Nanobody mutations at the interface with a DUF1257 protein

The target is a DUF1257 domain-containing protein from the cyanobacterial family Oscillatoriaceae. The site combines a helical surface, where hydrophobic and charged side chains lie together, with neighbouring loops. All structures and binding outcomes described here are computed predictions, and none comes from an experiment.

Target sequence: MSHFSTLRTKITDAEILKTSLRDLGISVKSDADVRGYNGQRVRSDLVAVLEGEYDLGWSRNSDGTYDLIADLWGVAKKHNQTELINAINQKYAVNKTLNEVRRPGLQNANVKLVVQ

Starting nanobody: QVQLQESGGGLVQAGGSLTLSCAVSGLTFSSIAMGWFRQAPGKEREFVAAIKSDGRTTYYTDSVKGRFTISRDNAKNTVFLQMNSLKPEDTAVYYCAAAFFVNPEQYDLEKQFLYWGQGTQVTVSS

Predicted complex (target, then binder):
């Protein structure tokens, strides 16, 4: 059995996720392998290519949400996985809110997004 | 709670030196990159310098190369900016910022920094 974990997320918009990863300086691949322990690989819909030997991946469920797929033990060798995943989720939430403000009828609104 | 606190700003004559410090809490400091940005009155905030978590990979904007040095002390959770040969055009509010990754050639570098300090004023008189 692989070292890969699958964790449910509230992410529903792959394009916003890609933008969020790129905003954080993370290289993104679509329909690619997530690197894991001992050369193991798992295919996912979207891959964050991290510095080091391990990646984060996301795959879409039938209900429209994305699962996070990663060898989190391996990711933790170079990164604080909790802090990194939280930052990705925070950037996603900010970008999703900004995208909703840009909808027709709202694009001239004075909206200040406060990041905490 | 993530907190970044700058210190070391002040008034200095041209040709002088200052060292800025930034203490970081609420993050695993050894796993993050750190940077300095500055904003002069009436101008957009601009990148000054960055250092990756390895403590060795550094980046500088052209106007400060050879004069400024970024460094970090992981035992103190602190990043530094040594500013030498200061010029009046270096006058600005200097901001410390934290990122998980720094890719200065690919994207809007400022967006990569997720956490920001309050800033410290540096004033260089002629």
């Amino acid at each position: 059995m692989s070292h890969f974990s699958t964790l449910r997320t509230k992410i529903t918009d792959a394009e916003i996720l890609k933008t969020s990863l790129r905003d954080l300086g993370i290289s993104v691949k679509s329909d690619a392998d997530v690197r894991g322990y001992n050369g193991q690989r798992v295919r996912s819909d979207l891959v964050a290519v991290l510095e080091g030997e391990y990646d984060l991946g996301w795959s879409r469920n039938s209900d429209g949400t994305y699962d996070l797929i990663a060898d989190l033990w391996g990711v933790a060798k170079k990164h604080n996985q909790t802090e990194l995943i939280n930052a990705i989720n925070q950037k996603y939430a900010v970008n999703k809110t900004l995208n909703e403000v840009r909808r027709p009828g709202l694009q001239n609104a004075n909206v200040k997004l406060v990041v905490q | 709670q993530v907190q970044l606190q700058e210190s070391g700003g002040g008034l200095v004559q041209a040709g002088g030196s200052l060292t800025l410090s930034c203490a970081v809490s609420g993050l695993t400091f050894s796993s993050i990159a750190m940077g300095w940005f500055r904003q002069a009155p009436g101008k957009e905030r601009e990148f000054v310098a960055a250092i990756k978590s390895d403590g060795r990979t550094t980046y500088y904007t052209d106007s400060v190369k050879g004069r400024f040095t970024i460094s970090r002390d992981n035992a103190k959770n602190t990043v530094f900016l040594q500013m030498n040969s200061l010029k009046p055009e270096d006058t600005a509010v200097y901001y410390c910022a934290a990122a998980f990754f720094v890719n200065p050639e690919q994207y809007d570098l400022e967006k990569q920094f997720l956490y920001w300090g309050q800033g410290t004023q540096v004033t260089v008189s002629s």

Residues are numbered sequentially along each chain, not by an antibody scheme. In the starting model, the binder's CDR1 loop meets target Asn80 and Glu83, CDR2 reaches target Glu51, and CDR3 spans the target from Leu84 and Ala87 to the loop around Gly25. Each candidate is made from and compared with the working design, the best sequence up to that point.

(1) F100G removes the CDR3 ring that rests on target Glu83, Leu84 and Ala87. The modelled interface deteriorates sharply, and the mutation is dropped. The candidate cannot be placed on the target with confidence. Glycine probably leaves the hydrophobic patch on this helix uncovered, and it may also loosen the loop.

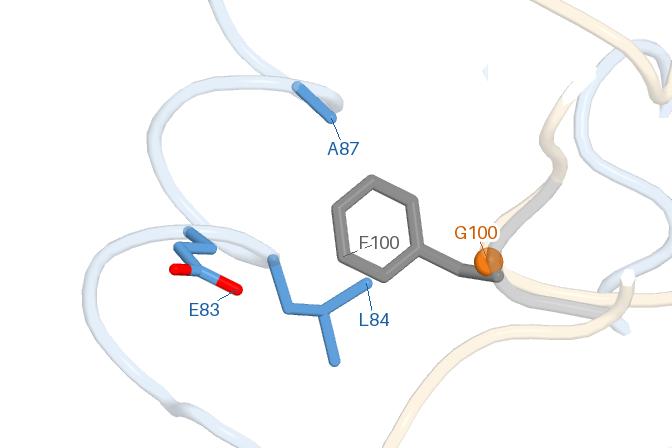
F100G overlaid on the earlier pose beside target Glu83, Leu84 and Ala87, with old side chains in gray, new ones in orange and target residues in blue. The close-ups each come from a single predicted structure, whose polar contacts are dashed; the text goes by what most predictions agree on, which may be fewer bonds.

(2) S31G, F100L and Y107F are combined. Ser31 in CDR1 grazes target Lys78, His79 and Asn80, Phe100 covers the helical patch, and Tyr107 in CDR3 has no stable partner. The modelled interface deteriorates, so the starting sequence stays. Leu100 reaches target Leu84 and Ala87 but not Glu83, Gly31 and Phe107 make no lasting contact, and binder Thr28 stops packing against target Asn80. Reduced coverage of the helix is a plausible cause, although the three effects cannot be separated.

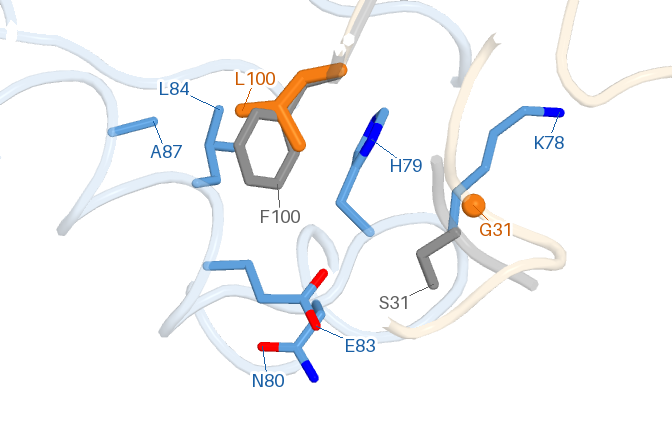
F100L and S31G with target Lys78, His79, Asn80, Glu83, Leu84 and Ala87.

(3) Y107M puts a flexible methionine in place of the CDR3 tyrosine, which makes no consistent contact with the target. The modelled interface is essentially unchanged, and the mutation is not kept. Met107 finds no partner either, which may explain the indifference. Elsewhere, binder Asn103 gains packing against target Gly25, while binder Leu27 loses its packing against target Glu83.

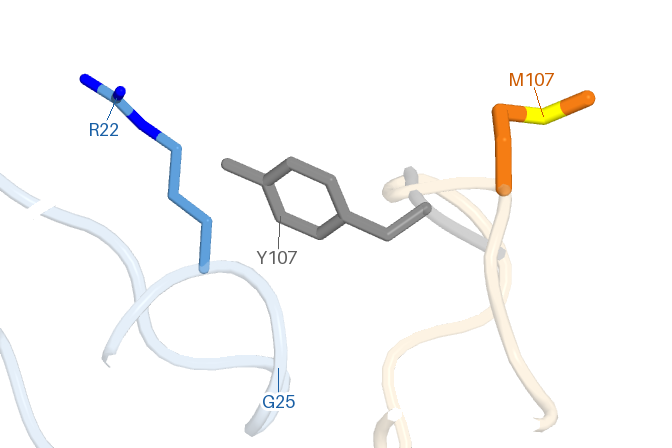
Y107M with target Arg22 and Gly25.

(4) Q112W replaces a CDR3 glutamine that lies against target Leu24 and Gly25 and shares a backbone-to-backbone hydrogen bond with target Asp23. With this change the modelled interface deteriorates, and glutamine is retained. Trp112 touches all three residues, and binder Phe101 now reaches target Gly25, but the hydrogen bond is gone. The bulky indole may shift the backbone at a cost that the added packing does not repay.

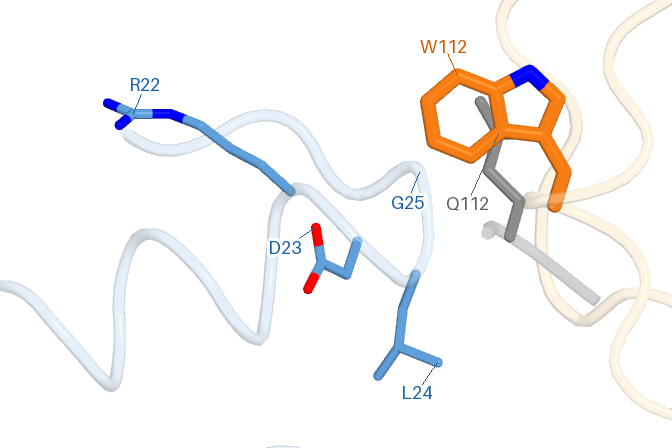
Q112W with target Arg22, Asp23, Leu24 and Gly25.

(5) S53T, F101S and Y107W are introduced together. Ser53 in CDR2 and Tyr107 lack stable contacts, whereas Phe101 in CDR3 sits against target Ile26, Glu51, His79 and Leu84. The modelled interface improves, and this candidate becomes the working design. Ser101 lies against target Gly25 and hydrogen-bonds to its backbone, Thr53 brushes target Glu51, and Trp107 remains unengaged. Binder Ser31 gains packing on target His79 and a bond to the Asn80 backbone, and binder Asn103 settles against Gly25. Binder Leu27 and Leu114 lose their packing on target Glu83 and Ala87, respectively. A small polar residue at 101 may let the loops seat differently, but no mutation is tested alone here.

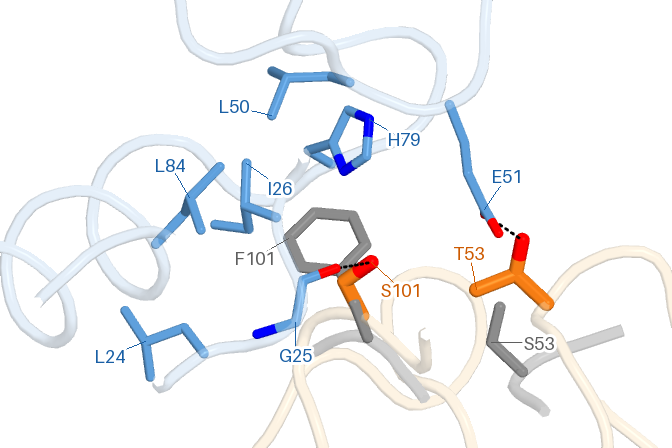
F101S and S53T with target residues including Gly25, Ile26, Glu51, His79 and Leu84.

(6) S31F, F100M and S101L alter CDR1 and CDR3. Ser31 bonds to the backbone of target Lys78 and Asn80 and touches His79, Phe100 covers the helical patch, and Ser101 bonds to target Gly25. The modelled interface deteriorates markedly, and all three are discarded. Phe31 lies along target Lys77 to His79, Met100 misses target Ala87, and Leu101 meets target Ile26 and Glu51. Binder Lys111 gains a backbone hydrogen bond to target Lys91, but the bonds of both serines vanish, as do those from binder Thr28 to target Asn80 and Glu83. Hydrophobic bulk appears to be a poor substitute for this polar network.

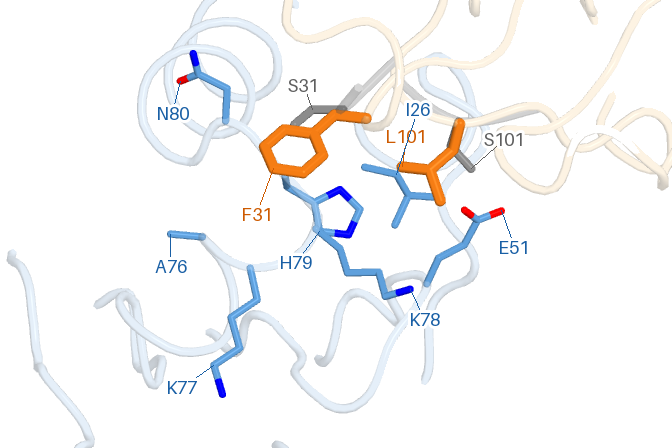
S31F and S101L with target Ile26, Glu51 and Ala76 through Asn80.

(7) This candidate carries K52N, S101Y and L114F. Lys52 in CDR2 forms a salt bridge with target Glu51, Ser101 bonds to target Gly25, and Leu114 in CDR3 leans on target Leu24. A large deterioration of the modelled interface follows, and the working design stands. No reliable pose emerges from which to read new contacts. Asparagine cannot supply the positive charge, and tyrosine may crowd the target loop, but the share of each mutation is unknown.

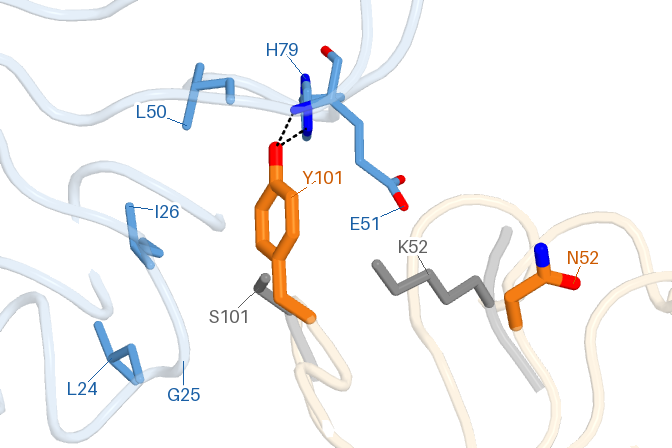
S101Y and K52N with target Leu24, Gly25, Ile26, Leu50, Glu51 and His79.

(8) L27E places an acid in CDR1, where leucine only skims target Glu83. The modelled interface deteriorates, and leucine stays. Glu27 contacts and hydrogen-bonds to target Asn80, but its negative charge lies close to that of Glu83. Binder Thr53 gains a bond to target Lys78, while binder Thr28 loses its bonds to Asn80 and Glu83. Charge repulsion and the disturbance of Thr28 probably outweigh the gains.

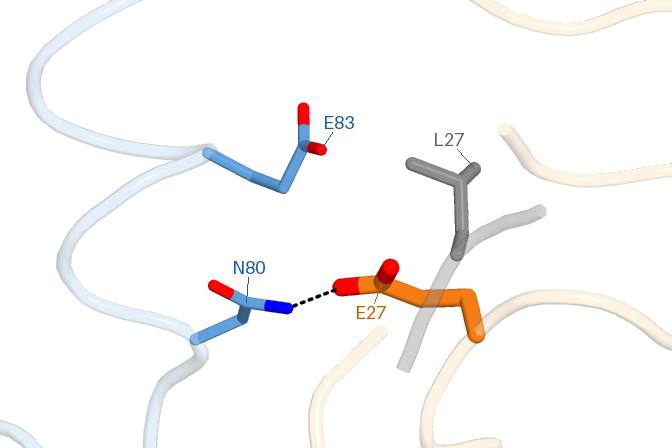
L27E with target Asn80 and Glu83.

(9) S31V substitutes a branched, nonpolar side chain for the serine that touches target His79 and bonds to the backbone on either side of it. Here the modelled interface deteriorates, and the mutation is set aside. Val31 still meets His79 but has no hydroxyl for those bonds. Binder Thr28 loses its bonds to target Glu83 and gains a backbone bond to Asn80, while binder Leu27 and Thr53 pick up packing on target Asn80 and Glu51, respectively. The serine hydroxyl seems to help hold CDR1 in register.

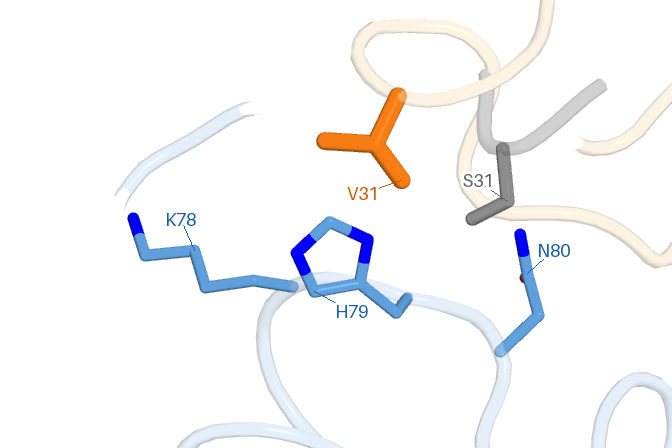
S31V with target Lys78, His79 and Asn80.

(10) G26E adds an acidic side chain at a CDR1 glycine that is in marginal contact with target Glu83. The modelled interface holds about level, and the working design keeps glycine. Glu26 is just as peripheral, though binder Leu27 regains packing on Glu83. This position probably lies too near the rim for its charge to matter much.

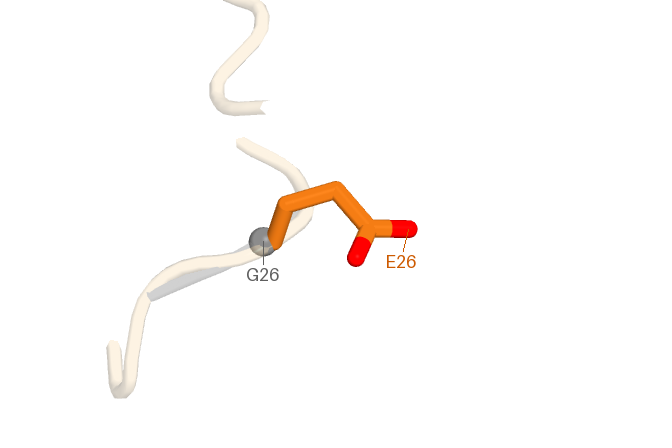
G26E, with no target residue near enough to be drawn.

(11) G26S, L27F and T28V change consecutive CDR1 residues. Gly26 and Leu27 graze target Glu83, while Thr28 hydrogen-bonds to target Asn80 and Glu83 and also rests against Asn80. The modelled interface deteriorates severely, and none is carried forward. Phe27 and Val28 touch Asn80 without bonding to it, and Ser26 has no stable contact. Binder Ser31 loses its bond to Asn80, and binder Lys52 its salt bridge with target Glu51. Valine resembles threonine in shape, so the missing hydroxyl is a likely contributor, though the other mutations may share the blame.

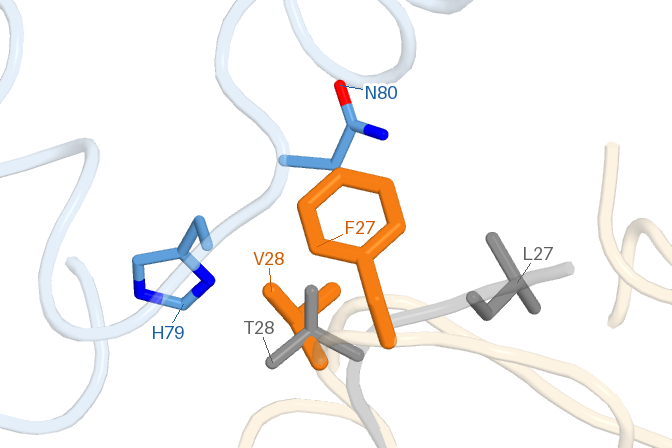
T28V and L27F with target His79 and Asn80, the earlier binder overlaid on the new pose.

(12) K52W, F100Y and N103Y span CDR2 and CDR3. Lys52 pairs with target Glu51, Phe100 covers the helical patch, and Asn103 lies against target Gly25. The modelled interface deteriorates greatly, leaving the working design in place. The candidate's position is too uncertain for contacts to explain the result. Loss of the charge pair, a hydroxyl on the hydrophobic patch and crowding near Gly25 are all possible causes.

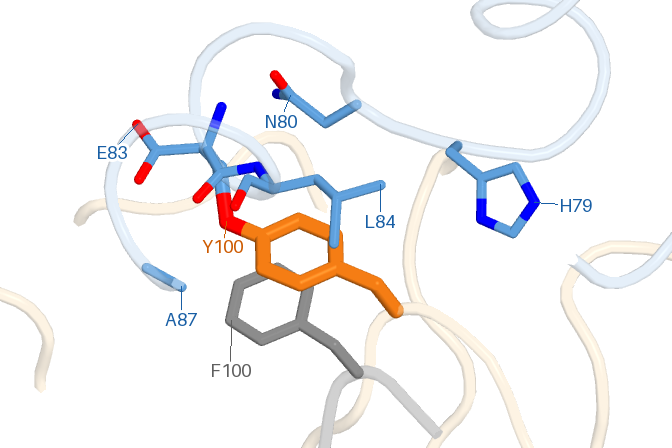
F100Y with target His79, Asn80, Glu83, Leu84 and Ala87.

(13) L27V, T28N and F100I all affect residues facing target Glu83. Leu27 brushes it, Thr28 bonds to it and to Asn80, and Phe100 covers it along with Leu84 and Ala87. The result is a steep deterioration of the modelled interface, and the candidate is dropped. No dependable pose is obtained. Altering the CDR1 hydrogen bonds and the CDR3 ring together may remove too much support along one helix.

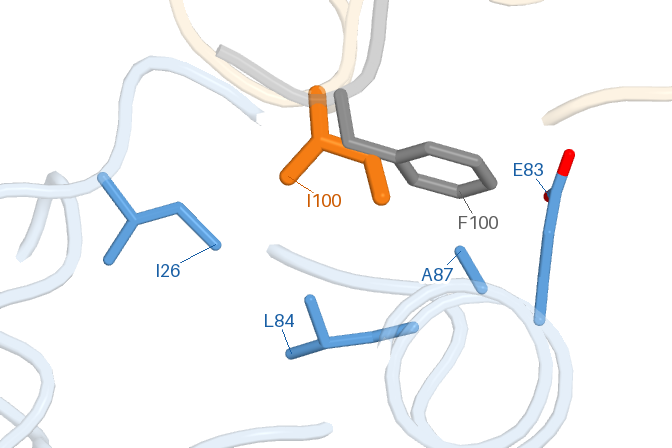
F100I with target Ile26, Glu83, Leu84 and Ala87.

(14) G26N, F100I and S101L replace the glycine that skims target Glu83, the ring on the helical patch and the serine bonded to target Gly25. The modelled interface deteriorates strongly, and the mutations are not adopted. Asn26 has no stable partner, Ile100 touches the same residues as phenylalanine, and Leu101 meets target Gly25 and Ile26 without a hydrogen bond. Binder Lys111 trades its salt bridge with target Asp23 for a backbone bond to Lys91, and binder Leu27 and Leu114 regain packing on target Glu83 and Ala87. The lost polar contacts, or a poorer fit of isoleucine, may outweigh the extra packing.

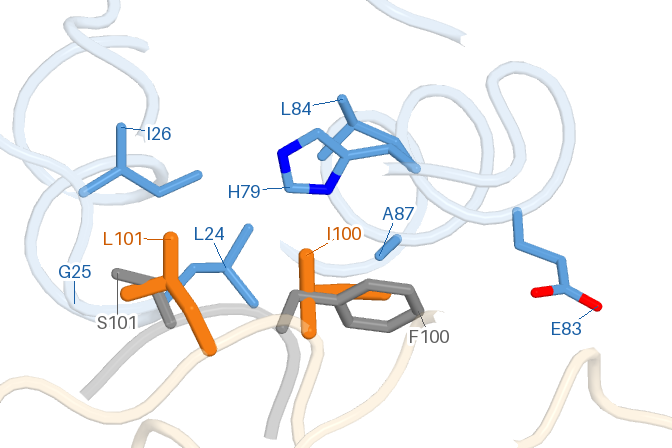
F100I and S101L with target residues including Gly25, Ile26, Glu83, Leu84 and Ala87.

(15) W107S exchanges a CDR3 tryptophan with no lasting target contact for serine. The modelled interface improves, and the mutation is kept. Ser107 hydrogen-bonds to the backbone of target Arg22, and binder Gln106 comes to lie against target Gly25, Ile26 and Ser27. Tyrosine, phenylalanine, methionine and tryptophan all fail to engage from this position, which suggests that a small polar residue lets the loop approach more closely.

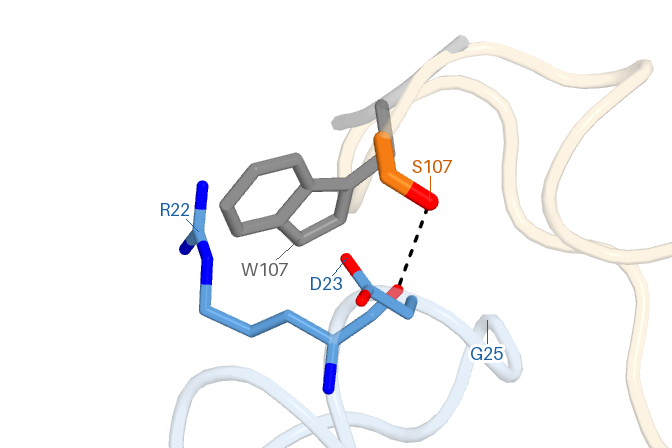
W107S with target Arg22, Asp23 and Gly25.

Candidate 15 is the best design overall and differs from the start by S53T, F101S and Y107S. It is predicted to bind better than the starting nanobody, and its interface is modelled with moderate confidence.

Final nanobody: QVQLQESGGGLVQAGGSLTLSCAVSGLTFSSIAMGWFRQAPGKEREFVAAIKTDGRTTYYTDSVKGRFTISRDNAKNTVFLQMNSLKPEDTAVYYCAAAFSVNPEQSDLEKQFLYWGQGTQVTVSS

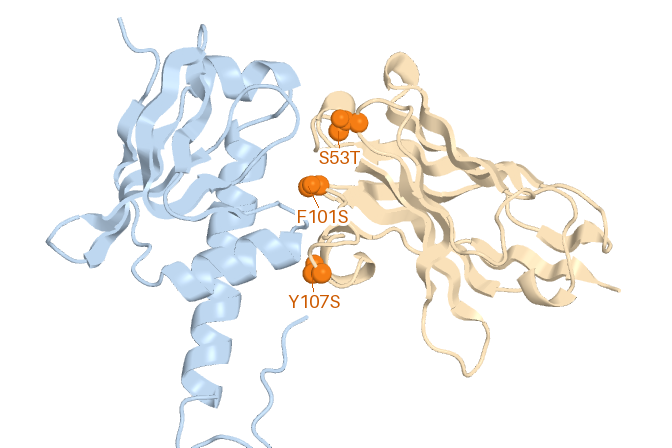
The final complex, with the target in pale blue, the binder in pale orange and side chains that differ from the start as orange spheres.

Against this target, the predictions favor an aromatic anchor flanked by small hydrogen-bonding residues. Binder Phe100 covers target Glu83, Leu84 and Ala87, and every candidate lacking it fares worse, although only glycine is tested alone. In CDR1, the hydroxyl-bearing Thr28 and Ser31 suit the target stretch from Lys78 to Glu83. In CDR2, a positive Lys52 and a polar Thr53 meet target Glu51. In CDR3, Ser101 and Ser107 bond to the target backbone at Gly25 and Arg22, with the more direct evidence for Ser107. Around them, binder Asn103, Gln106, Gln112 and Leu114 supply packing, and Lys111 pairs with target Asp23. The predictions disfavor an acid at binder position 27, tryptophan at 112, and exchanges of the hydroxyl residues at 28, 31 or 101 for hydrophobic ones, even when these bring new packing.